# Side-chain substitutions in a nanobody against eS24

The target is the archaeal small ribosomal subunit protein eS24.

Target sequence: MTIVIIERKENKLLKRKELKATVKDQTTTPSRVSIIQALAKSEKAKPECIIIKSISTLYGSRAATIELFIYDSAESLQRIESIHKKSKKHAPEEKKKEGAE

Starting nanobody, numbered sequentially: QVQLQESGGGLVQAGGSLRLSCAKSGRGFSIYRMGWFRQAPGKEREFVAAINWDFGTPNYADSVKGRFTILRDKGMNTAYLQMNSLEPEDTAVYYCAALLWDDDSNELGFFWGQGTQVTVSS

In silico complex, binder last:
Amino acid sequence: MTIVIIERKENKLLKRKELKATVKDQTTTPSRVSIIQALAKSEKAKPECIIIKSISTLYGSRAATIELFIYDSAESLQRIESIHKKSKKHAPEEKKKEGAE
Amino acid sequence: QVQLQESGGGLVQAGGSLRLSCAKSGRGFSIYRMGWFRQAPGKEREFVAAINWDFGTPNYADSVKGRFTILRDKGMNTAYLQMNSLEPEDTAVYYCAALLWDDDSNELGFFWGQGTQVTVSS
């Protein structure tokens, strides 16, 4: 698999790098695990600090565009991702209604 | 559609132990990370522990390292938080928090559980 970083931005306020990359020329669909392992090595980051936000398949090809963040720490990742729960698709309907035992 | 089913809270004496569980149910989502936050009265919600689902790597807040252990059972879609050597300062509502991958849209979403009261008496 070939991963090419096409955008890179450091967000010092949120203690993360914001990356956009393309994955190309695969006869098999790469897993999120394999992408994270490759990025961890190339970016010298811990896998637990990498979060893939989305994968967009390019029209008519086996290439994909990946949006991802690399946090300074896994604690920051978990905290920030939970605070920004007004994500693109999952507006705040996510709270489970109580009824559980 | 997707639900986080929490259990395991309650009242315990200082020095005791409790085990929290959080099980994901529903179709169309796969677990990316699962963990817990907690919120004590009058305080901000704080991170406790999380586990990466595929790699199994746990991460802990400094305040709980050595006392709490997070584990996952991939077959049951369930995470567990074993809380040992509990102190009154651990009293809080514990919220399961999950990063779930939407298999249809290929996007990550965040989900909260309803919360579980843990009370540690002296």

The structures and binding effects described here, however plausible, are computed and not measured.

## 1. L99Q+E107D

In the binder's CDR3, Leu99 rests against the target's Glu81, while Glu107 grazes its Lys53 and Ser54. Does L99Q+E107D enhance affinity over the starting design, our first running best?

No, predicted affinity is diminished, and no reliable pose emerges. Losing leucine's nonpolar surface may be the cost, but the two substitutions cannot be separated.

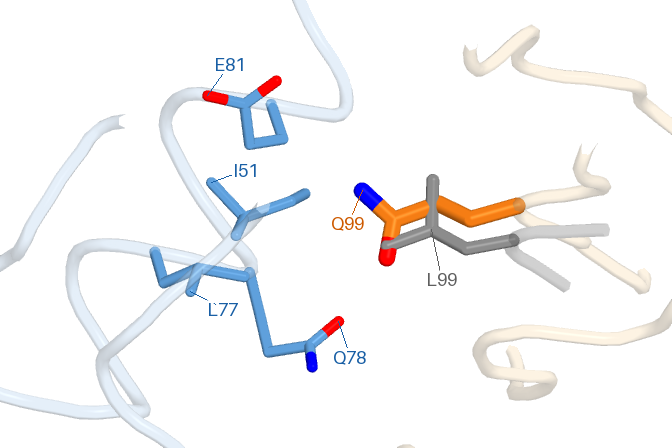
L99Q near the target's Ile51, Leu77, Gln78 and Glu81, with the old side chain gray, the new one orange and target residues blue. The close-ups each come from a single predicted structure, whose polar contacts are dashed; a bond that most other predictions lack is treated as absent in the text.

## 2. A97H+W101Q

Also in CDR3, Ala97 brushes the target's Gln78, and Trp101 lies across its Arg32 and strand residues Ile52, Ser54 and Ile55. Is A97H+W101Q a weaker or stronger partner?

Weaker, the prediction suggests, with the pose uncertain. Glutamine probably cannot replace tryptophan's broad ring, though a bulky histidine could also interfere.

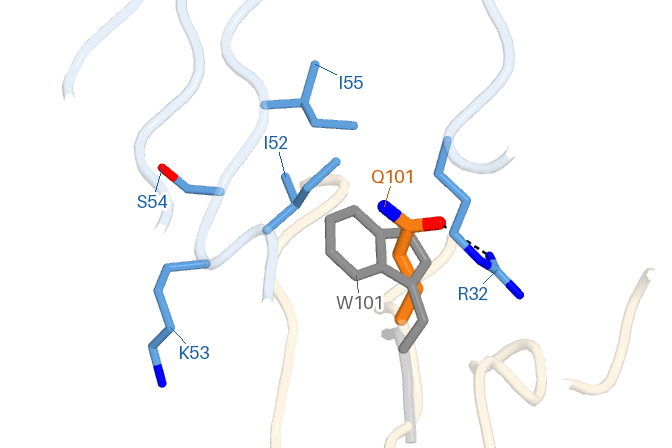
W101Q beside the target's Arg32 and Ile52 through Ile55.

## 3. N59D+L108F

Asn59 in CDR2 touches the target's Ala74. Leu108 in CDR3 meets the target's Ile51 and shares a backbone hydrogen bond with its Lys53. How does N59D+L108F compare with the running best?

It is predicted to underperform badly and has no convincing placement. Aspartate may be repelled by the target's nearby Glu75, or phenylalanine may crowd the strand.

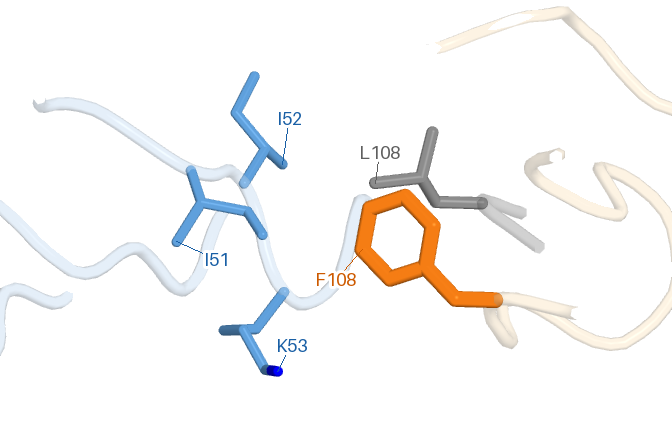
L108F beside the target's Ile51, Ile52 and Lys53.

## 4. A97F

The binder's small Ala97 only just reaches the target's Gln78. Does A97F improve recognition?

No, modelled recognition worsens, and the binding mode is unresolved. Both larger residues tried here appear in weaker mutants, suggesting there is little room.

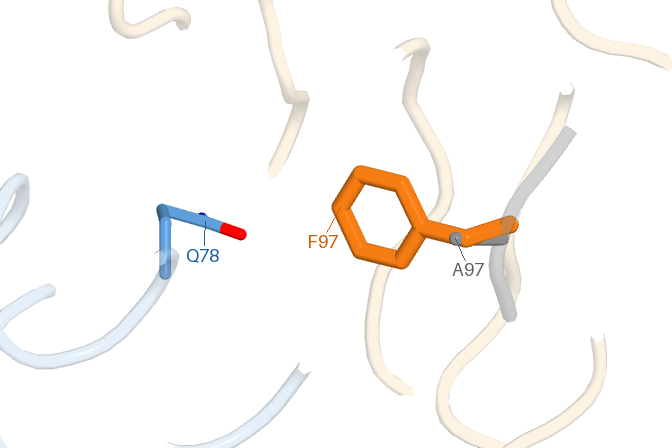
A97F near the target's Gln78.

## 5. W101E

The binder's Trp101 covers the target's Arg32, Ile52, Ser54 and Ile55. Would W101E bind better or worse than the running best?

Much worse; predicted binding drops sharply, leaving no trustworthy pose. Glutamate could in principle pair with that arginine, but this lone substitution suggests the patch needs a large, mostly nonpolar surface.

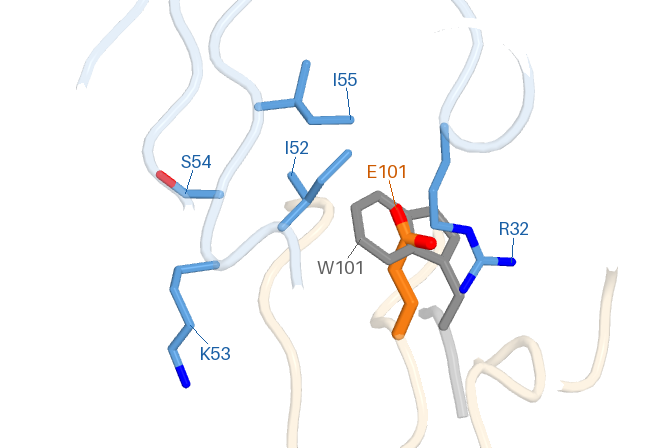
W101E facing the target's Arg32 and Ile52 through Ile55.

## 6. T57Y

Thr57 in CDR2 sits against the target's Glu48. Should T57Y be considered a downgrade?

No, it is essentially a lateral move in the prediction, and Thr57 stays. Tyrosine keeps that contact and reaches the target's Pro47, but the pose shifts: the binder's Ala50 leaves the target's Gln78, and its Phe110 leaves Glu81. Gains and losses may cancel.

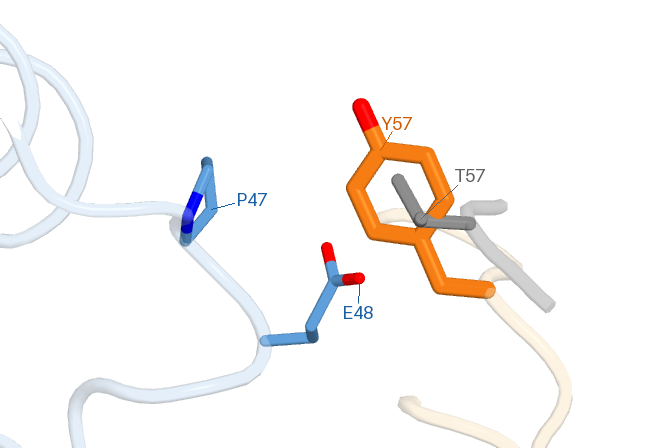
T57Y beside the target's Pro47 and Glu48.

## 7. F55S+N59L

CDR2's Phe55 nestles among the target's helical Val33, Ile36, Gln37 and Pro47, while Asn59 meets its Ala74. Does F55S+N59L enhance affinity?

No, computed affinity is greatly diminished, with no dependable pose. Serine would leave a largely hydrophobic patch uncovered, making it the likelier culprit, although neither substitution is isolated.

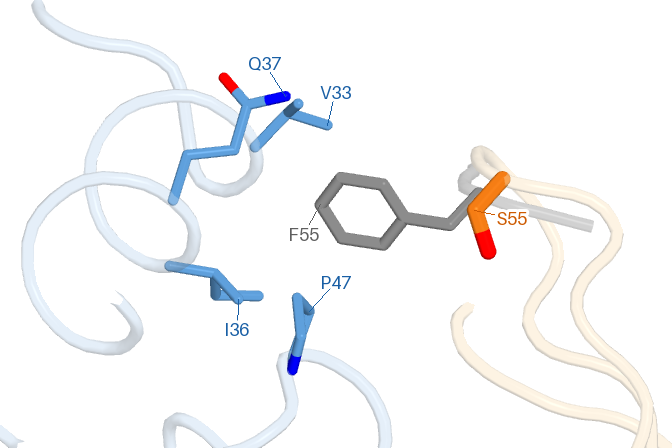
F55S, overlaid on the earlier pose, with the target's Val33, Ile36, Gln37 and Pro47.

## 8. A50V+T57I

In CDR2, Ala50 contacts the target's Gln78 and Thr57 its Glu48. Does A50V+T57I make a weaker or stronger partner?

Weaker, it appears from a prediction that cannot settle on a pose. Position 57 has accommodated tyrosine, so crowding by valine at position 50 is plausible but unproven.

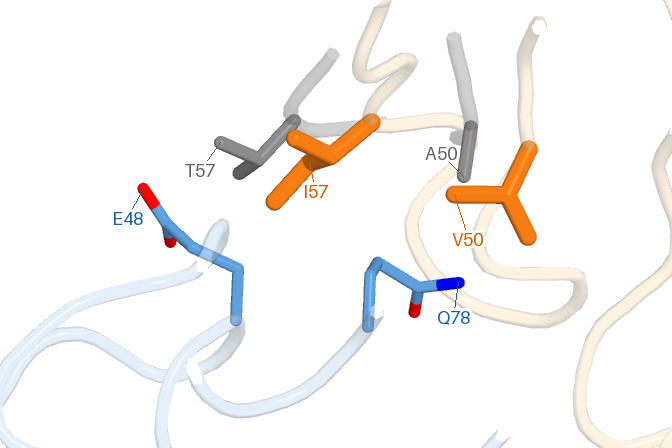
A50V+T57I near the target's Glu48 and Gln78.

## 9. L108N+G109Y

CDR3's Leu108 touches the target's Ile51 and hydrogen-bonds with Lys53 through the backbone; neighboring Gly109 has no lasting contact. How does L108N+G109Y measure up?

It probably matches the running best in predicted binding, and is not kept. In a shifted pose, Asn108 hydrogen-bonds to the target's Ile52 backbone and Lys85, and Tyr109 leans on its Lys88. The binder's Tyr32 and Arg33 also gain contacts. Together these may only offset leucine's lost interactions.

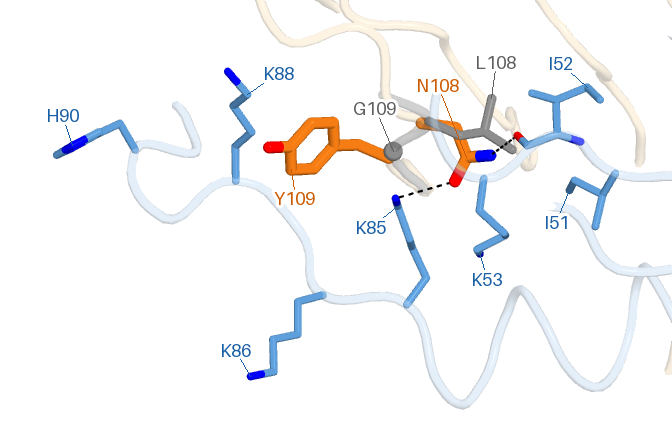
L108N+G109Y with the target's Ile51, Ile52, Lys53, Lys85 and Lys88.

## 10. W101D+D102K

The binder's Trp101 spans the target's Arg32 and the adjacent strand, whereas Asp102 has no stable partner. Does W101D+D102K improve recognition?

No, predicted recognition worsens dramatically, and the placement is unreliable. This fits the other polar replacements of Trp101, though adding lysine near a lysine-rich target segment may contribute.

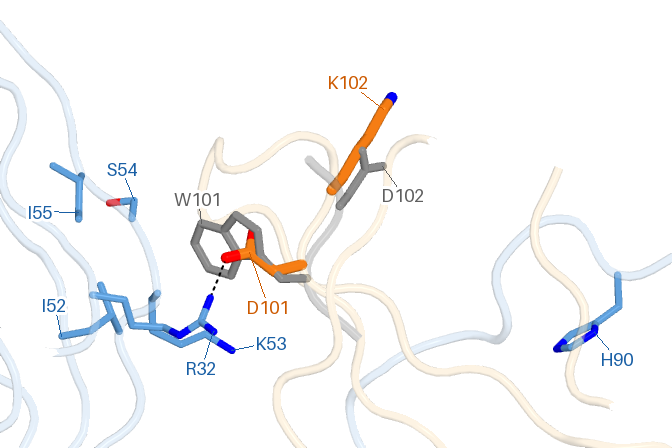
W101D+D102K with the target's Arg32, Ile52 through Ile55, and His90.

## 11. L99R+G109Y

In CDR3, Leu99 meets the target's Glu81, and Gly109 is unengaged. Should we expect better or worse binding from L99R+G109Y?

Far worse, by prediction, with no credible pose and so no evidence of an arginine–glutamate salt bridge. Both mutants lacking Leu99 fare poorly, hinting that a compact nonpolar residue suits it, but each carries another substitution.

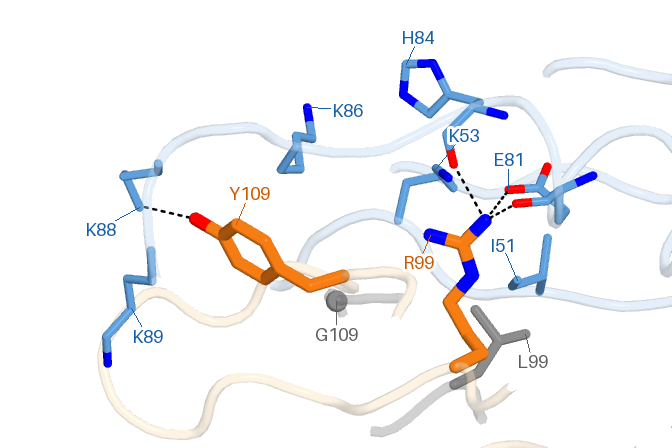
L99R+G109Y near the target's Ile51, Glu81, Lys86 and Lys88.

## 12. S105D

Ser105 in CDR3 skims the target's Ile55. Is S105D a downgrade from the running best?

Yes, a predicted downgrade, with the pose in doubt. So faint a contact does not explain the loss; perhaps another acid disturbs an already acidic binder loop.

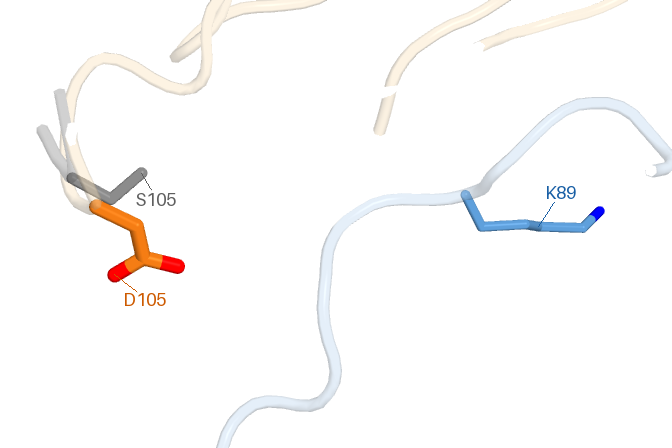
S105D with the target's Lys89.

## 13. F110H

CDR3's Phe110 lies against Glu81 and Ser82 on a target helix. Does F110H enhance affinity?

Yes, predicted affinity is enhanced, and this mutant becomes the running best. Histidine hydrogen-bonds to both the side chain and backbone of the target's Glu81 and touches its Lys85. A ring that can donate hydrogen bonds probably suits this polar spot.

Elsewhere, the binder's Arg33 gains a hydrogen bond to the target's Gln78, and its Leu108 trades side-chain contact with Ile51 for Lys53.

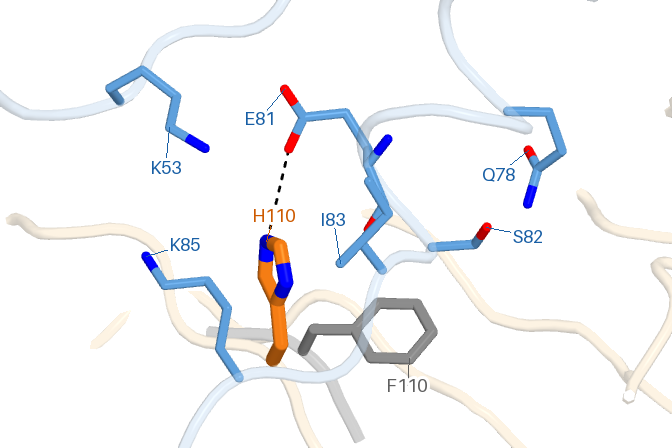
F110H among the target's Gln78, Glu81, Ser82 and Lys85.

## 14. Y32N+N59L

Tyr32 in CDR1 contacts the target's Arg32 and Ile51 and hydrogen-bonds to its Ile52 backbone. CDR2's Asn59 now scarcely reaches the target's Ala74. Is Y32N+N59L a weaker or stronger partner?

Stronger, the model indicates, so both substitutions join His110 in the running best. Asn32 merely grazes the target's Ile51, while Leu59 stretches along its Ala74, Glu75 and Gln78. That added packing may help, though neither substitution is tested alone. The earlier F55S+N59L result now points more toward the loss of Phe55.

The pose shifts too. The binder's Arg33 swaps its hydrogen bond from the target's Gln78 to the Glu48 backbone, and Leu108 leaves the target's Lys53 for Ile51. Framework Arg45 comes close to the target's like-charged Lys86.

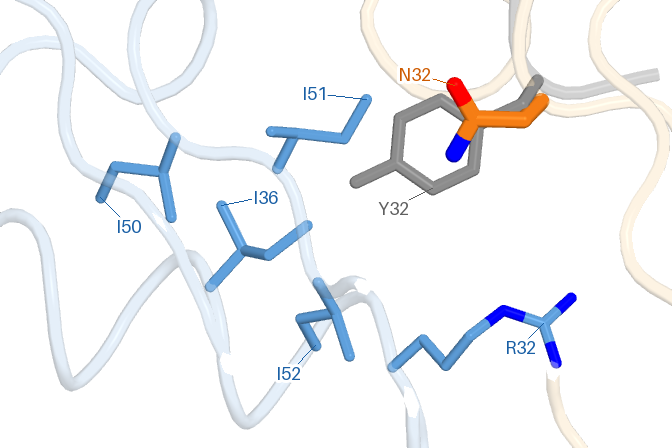
Y32N beside the target's Arg32, Ile36, Ile51 and Ile52.

## 15. G109Y

The binder's Gly109 still has no consistent contact. How does G109Y alone compare with the running best?

It probably underperforms, according to the prediction, and is dropped. Tyrosine reaches the target's Lys88, and a shift in pose separates the binder's Arg45 from the target's Lys86. However, His110 loses its hydrogen bond to the target's Glu81 backbone, and framework Trp112 loses contact with Lys86. The new ring seems to cost more than it adds in this setting.

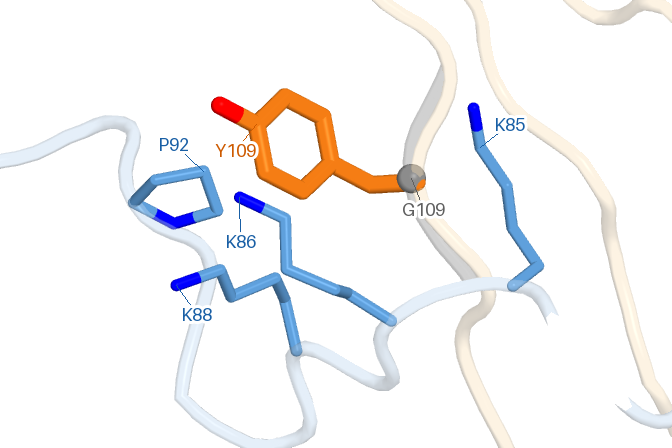
G109Y, with the old binder overlaid on the new pose, near the target's Lys85, Lys86 and Lys88.

## 16. G109Y+H110F

In CDR3, Gly109 is unengaged and His110 hydrogen-bonds to the target's Glu81 backbone. Does G109Y+H110F improve recognition?

Yes, predicted recognition improves, and both substitutions are kept. In a shifted pose, Tyr109 lies against the target's Lys86 and Lys88. The restored Phe110 touches the target's Ser82 and Lys85 and forms a backbone hydrogen bond with Lys86. The binder's Phe29 and Phe111 also reach Lys88, and its Asp102 forms a salt bridge there. Its Arg45 and Trp112 both leave Lys86.

Only position 110 distinguishes this mutant from the previous one, so phenylalanine is favored there when Tyr109 is present. The neighboring rings probably work together against the long hydrocarbon stems of the lysines.

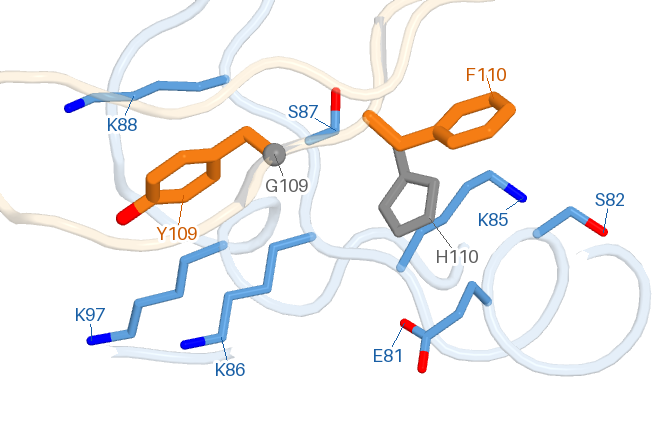
G109Y+H110F, with the old binder overlaid on the new pose, near the target's Glu81, Ser82, Lys85, Lys86 and Lys88.

## What eS24 wants from a binder

The best design carries Y32N+N59L+G109Y. It is predicted to bind far better than the start, with a confidently modelled interface.

Final sequence: QVQLQESGGGLVQAGGSLRLSCAKSGRGFSINRMGWFRQAPGKEREFVAAINWDFGTPLYADSVKGRFTILRDKGMNTAYLQMNSLEPEDTAVYYCAALLWDDDSNELYFFWGQGTQVTVSS

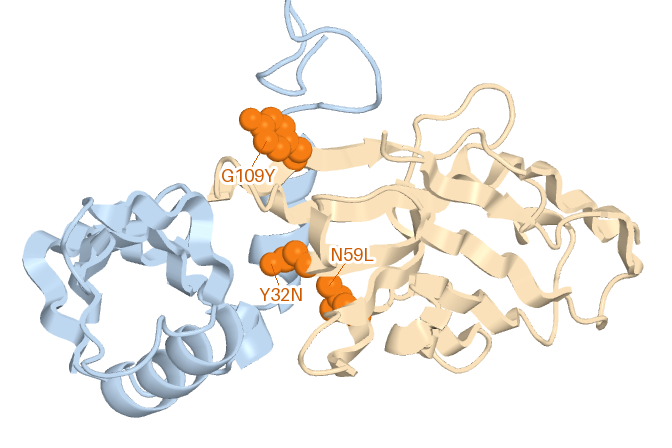
The final complex, with the target pale blue, the binder pale orange and side chains that differ from the start as orange spheres.

The predictions favor large aromatics on two target patches: the binder's Trp101 over Arg32 and the Ile52–Ile55 strand, and its Phe55 among Val33, Ile36, Gln37 and Pro47. Binder Leu59, introduced alongside Asn32, suits the helix around Ala74, while Leu108 covers the target's Ile51. Backbone atoms offer further holds, with the binder's Arg33 hydrogen-bonding to Glu48 and its Asn106 to Ile55.

At the target's lysine-rich loop, the models prefer Tyr109 and Phe110 together, with the binder's Asp102 and Glu107 forming salt bridges to Lys88 and Lys86, respectively. His110 looks useful beside Gly109, but not beside Tyr109.

The predictions argue against polar replacements for Trp101, bulk at Ala97 and aspartate at position 105. Less certainly, they discourage shrinking Phe55 or making Leu99 polar.